Antibody replacements at a cupin domain interface

Target, a cupin domain protein from Planctomycetia: MAINHAPPAEIIHLQPLGAQIGSLKTHTLFKTDVMEAIRLVLPAGKQIAEHKAPGEITVQCLEGCVKFSVGETTHEMTAGDLLYLEAAQPHAVEALTDSSVLVTLILNKTH

Starting antibody Fv, each chain numbered sequentially: VH: QVQLVQSGAEVKKPGASVKVSCKAFGYTFTRSIMHWVRQAPGQGLEWVGWIRADNGNTNYAQKFQGRVTMTRDTSISTAYMELSRLRSDDTAVYYCARGTSGWQYFDIWGQGTMVTVSS VL: DIQMTQSPSSVSASVGDRVTIACRASESIKLVLNWYQQRPGKAPQLLIYAAFILESGVPSRFSGSGSGTDFTLTINSLQPEDFATYYCQQLINGRSTFGGGTKLEIK

All structures and binding changes here are computed predictions, not measurements.

1. What does heavy S101L + heavy G102Y + light F52Y do to the starting design? Result: Predicted affinity is about the same, so the start remains the reference. In CDR-H3, heavy Tyr102 rests against target Pro54, Leu107, Asn108 and His111 and hydrogen-bonds to the nearby backbone, where glycine made little contact. Heavy Leu101 only grazes the target, and light Tyr52 keeps phenylalanine's packing against target Thr26 and Ile48. The added contacts bring no net gain.

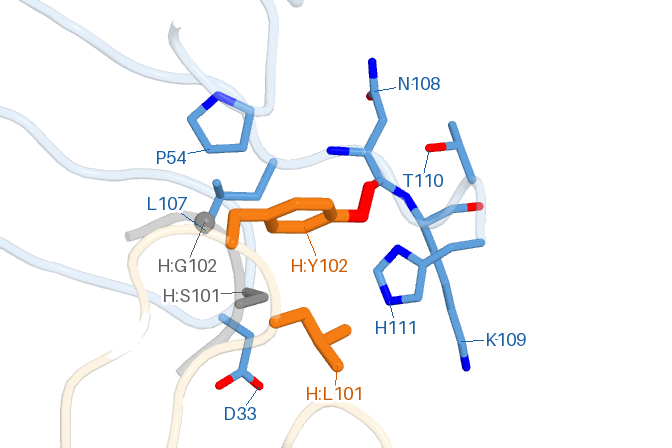
Heavy G102Y + S101L near target Asp33, Pro54 and Leu107 to His111, with old side chains gray, new ones orange and target residues blue. Here and below, any dashes link polar atoms that lie close in one sampled model; the text counts only contacts that most of the models share.

2. How does heavy T28L, in CDR-H1, fare? Result: Predicted binding is essentially unchanged, and the reference stays. Leucine cannot make threonine's hydrogen bond to target Asp33, which suggests that this bond contributes little.

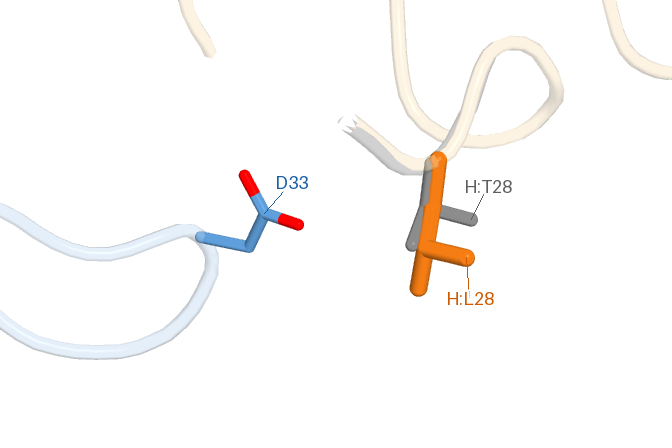
Heavy T28L beside target Asp33.

3. What follows from heavy D54Y + light I53F? Result: Predicted affinity decreases sharply, and the pair is dropped. In the reference, light Ile53 in CDR-L2 nestles against target Thr26, His27 and Ile38, while heavy Asp54 has no consistent contact. A phenyl ring may crowd the isoleucine's site, but the variant cannot be placed reliably, so the cause is uncertain.

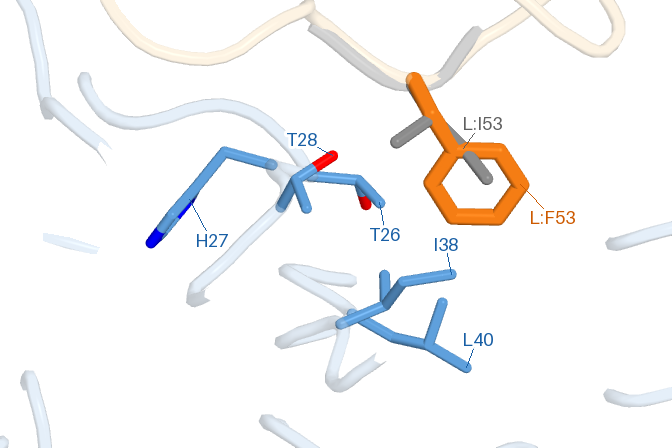
Light I53F laid onto the reference pose, near target Thr26, His27 and Ile38.

4. What about heavy I33S + heavy G99A + light L54Y? Result: The variant is predicted to bind more tightly and becomes the reference. Light Tyr54 keeps leucine's packing against target Lys25 and its backbone pairing with target Thr26 and Thr28, but loses the packing against target His27. Neither heavy position consistently touches the target before or after. The contacts do not explain the gain, and no single replacement can be credited.

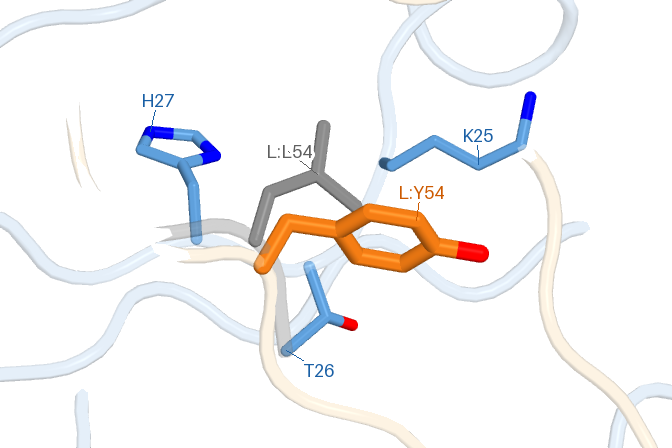
Light L54Y beside target Lys25, Thr26 and His27.

5. Does heavy T100K, in CDR-H3, alter binding? Result: The predicted effect is neutral, and threonine stays. Lysine hydrogen-bonds to the backbone of target Thr32, where threonine had no lasting contact. The cost of immobilizing a flexible, charged side chain may offset that bond.

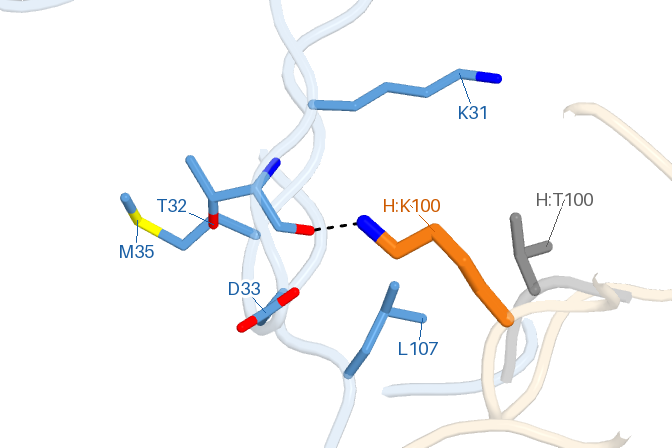
Heavy T100K near target Lys31, Thr32 and Asp33.

6. What happens with heavy G102W? Result: Predicted affinity decreases, so glycine stays. Tryptophan lies against target Pro54 and Leu107, which glycine only brushed, while neighboring heavy Trp103 loses its packing against target Ala53. The new ring may gain its contacts by shifting the loop.

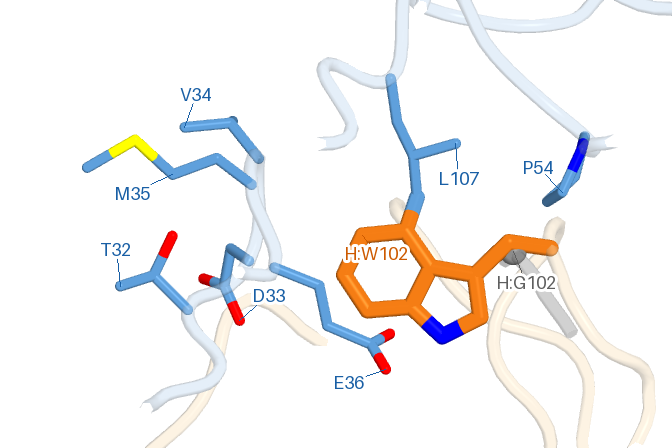
Heavy G102W near target Pro54 and Leu107.

7. How does heavy R31W + light Y49W + light F52R compare? Result: It is predicted to bind far more weakly and is set aside. In the reference, heavy Arg31 lies against target Lys109, light Tyr49 hydrogen-bonds to target Thr28 and Glu36, and light Phe52 covers target Thr26, Ile48 and His51. Removing the tyrosine hydroxyl or putting a charge beside target Ile48 could be costly, but there is no dependable modelled arrangement to check.

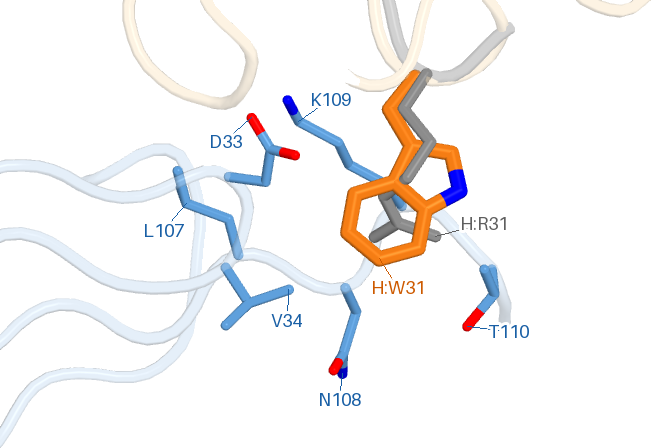
Heavy R31W laid onto the reference pose, near target Asp33 and Lys109.

8. What comes of heavy S101I + light I53L + light S56K? Result: The predicted effect is strongly negative, and the reference stands. Beforehand, heavy Ser101 touches target Lys109, light Ile53 meets target Ile38, and light Ser56 hydrogen-bonds to the backbone of target His5. Larger or differently branched side chains may fit these sites poorly, though the variant's placement is too uncertain to tell which matters.

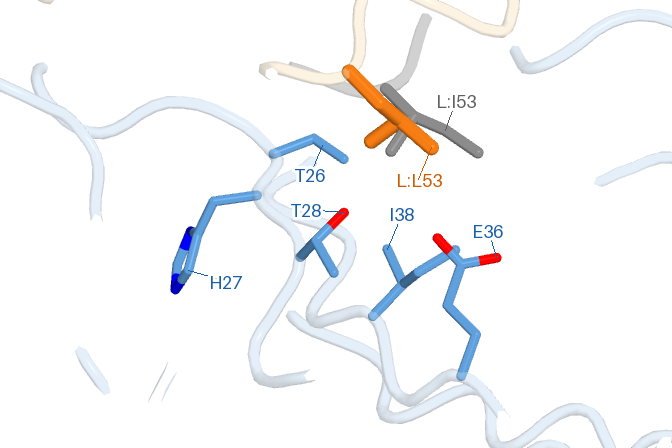
Light I53L near target Thr26, His27 and Ile38.

9. What does heavy A53P, in CDR-H2, do? Result: Predicted affinity increases, and this becomes the reference. Neither residue has a stable target contact, so proline probably acts indirectly, perhaps by stiffening its loop. Heavy Arg31 gains a salt bridge to target Asp33. Target Lys31 trades its bonds with heavy Tyr105 and light Glu55 for packing with heavy Thr100 and a hydrogen bond to the backbone of heavy Ser101.

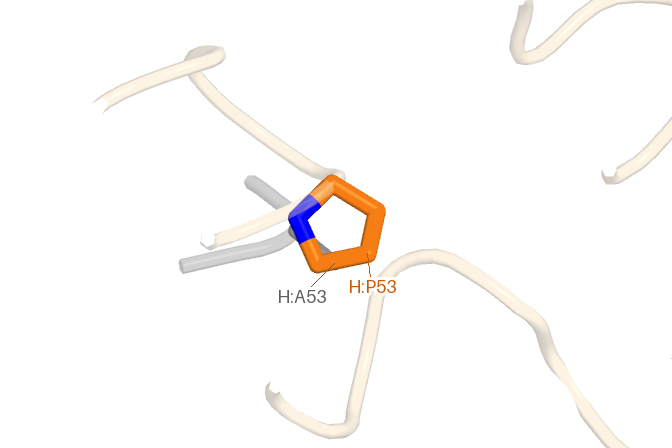
Heavy A53P, with no target residue close enough to draw.

10. How does light Y54N fare? Result: Predicted affinity decreases greatly, so tyrosine stays. Asparagine still pairs with the target backbone but gives up the packing against target Lys25, and CDR-H3 loses hydrogen bonds to target Lys31 and Asp33. Backbone pairing alone seems insufficient: a short polar side chain probably cannot cover lysine's hydrocarbon stem as a ring can.

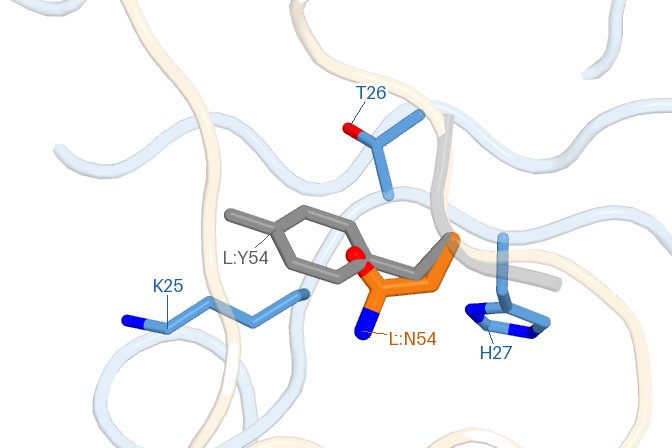
Light Y54N beside target Lys25, Thr26 and His27.

11. What happens with heavy N57D + light K30L? Result: The predicted effect is positive, and both replacements enter the reference. In CDR-L1, light Lys30 only skimmed target Glu50, whereas leucine settles against target Lys52, and light Leu31 gains contact with target Ala49. Removing a positive charge near a lysine may help. Heavy position 57 has no regular contact either way, but its share is not isolated.

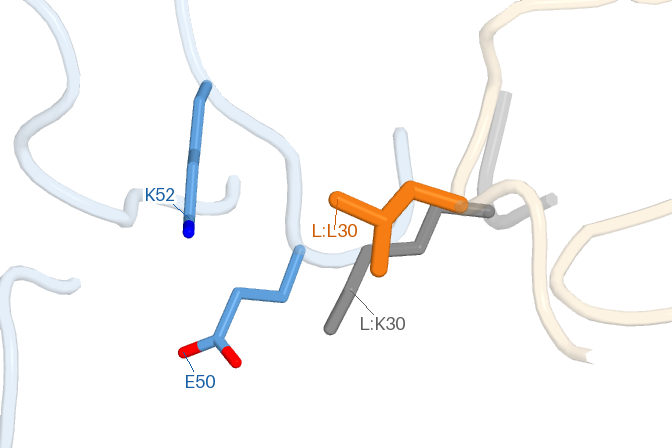
Light K30L near target Glu50 and Lys52.

12. What about heavy R31D + light Y54L + light E55Q? Result: The variant is predicted to bind much more weakly and is dropped. Heavy Asp31 replaces the salt bridge to target Asp33 with a like-charge encounter, although it gains a bridge to target Lys109. Light Leu54 keeps tyrosine's contacts, and light position 55 remains marginal. Repulsion is a plausible cause, unproven among simultaneous replacements.

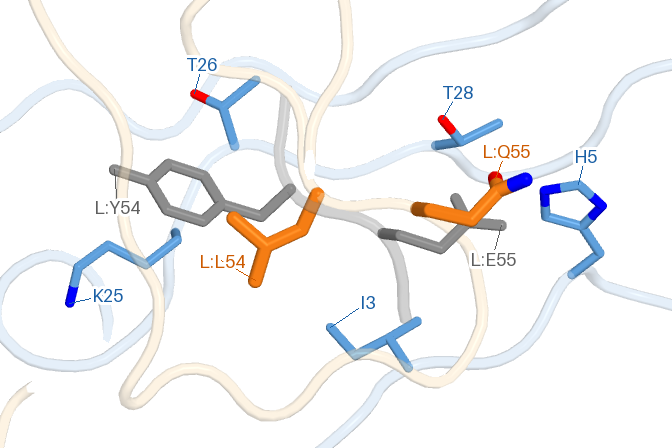
Light Y54L + E55Q near target Ile3, His5, Lys25 and Thr26.

13. Does heavy Y105K alter binding? Result: Predicted affinity decreases steeply, and the reference holds. Tyrosine lightly touched target His5 and Lys31, while lysine presses against the latter. Heavy Ser101 loses its hydrogen bonds to target Lys31 and Thr32, suggesting that adjacent positive charges unsettle CDR-H3.

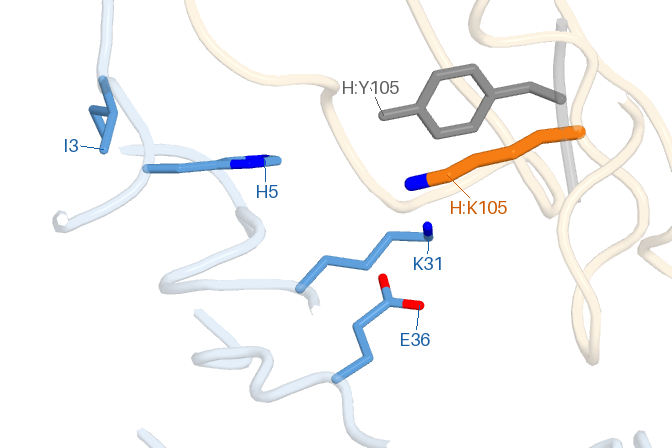
Heavy Y105K near target His5, Lys31 and Glu36.

14. What follows from heavy P53A + light Y54L, which restores both starting residues? Result: The predicted effect is strongly negative, so neither is kept. In the reference, light Tyr54 lies against target Lys25 and heavy Pro53 has no consistent contact. The variant yields no trustworthy pose, leaving their contributions unresolved.

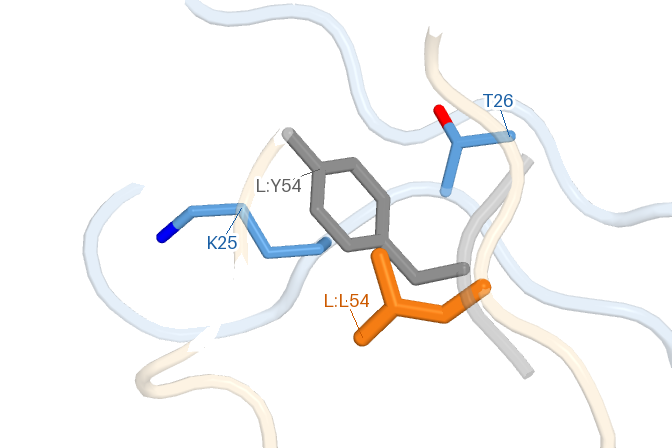
Light Y54L beside target Lys25 and Thr26.

15. How does heavy G102M compare? Result: It is predicted to bind far more weakly, and glycine stays. Where glycine made only glancing contacts, methionine packs against target Val34, Met35, Pro54 and Leu105 to Leu107. However, heavy Thr100 and Ser101 lose their hold on target Lys31, so accommodating the side chain apparently rearranges the loop.

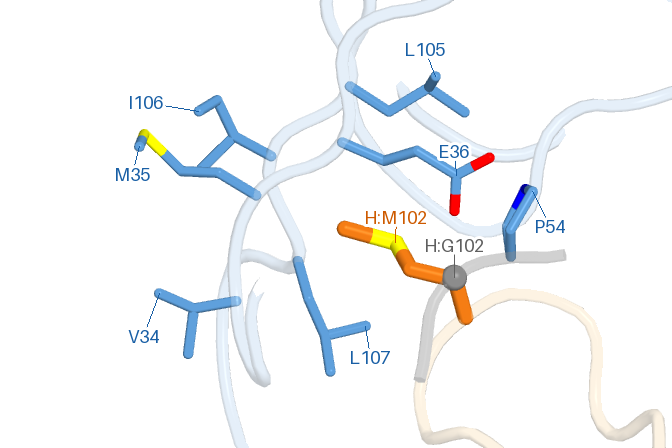
Heavy G102M among target Val34, Met35, Pro54 and Leu105 to Leu107.

The best design, from trial 11, carries heavy I33S + A53P + N57D + G99A and light K30L + L54Y. It is predicted to bind far more tightly than the start, with a confidently modelled interface.

Final sequence: VH: QVQLVQSGAEVKKPGASVKVSCKAFGYTFTRSSMHWVRQAPGQGLEWVGWIRPDNGDTNYAQKFQGRVTMTRDTSISTAYMELSRLRSDDTAVYYCARATSGWQYFDIWGQGTMVTVSS VL: DIQMTQSPSSVSASVGDRVTIACRASESILLVLNWYQQRPGKAPQLLIYAAFIYESGVPSRFSGSGSGTDFTLTINSLQPEDFATYYCQQLINGRSTFGGGTKLEIK

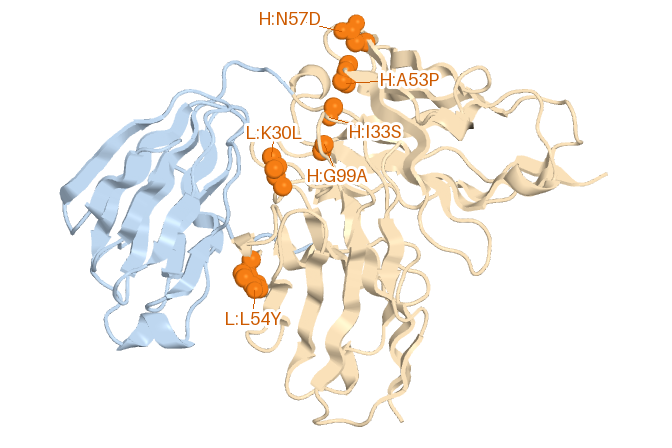
The final complex, with the target pale blue, the binder pale orange and side chains that differ from the start as orange spheres.

What does this target want from a binder? On the light chain, the predictions favor Tyr54 against target Lys25 with backbone pairing to target Thr26, nonpolar Phe52 and Ile53 over target Ile48 and Ile38, and Tyr49 hydrogen-bonding to target Thr28 and Glu36. Light Leu30 and Leu31 add packing around target His51 and Lys52.

On the heavy chain, they favor Arg31 opposite target Asp33, Pro53 as indirect support, Ser101 hydrogen-bonding along target Lys31 to Asp33, and Trp103 over target Pro54 and Leu105. They disfavor lysine at heavy 105 and asparagine at light 54. Glycine remains the choice at heavy 102, where larger side chains add contacts yet are at best neutral in predicted affinity, and then only alongside other replacements.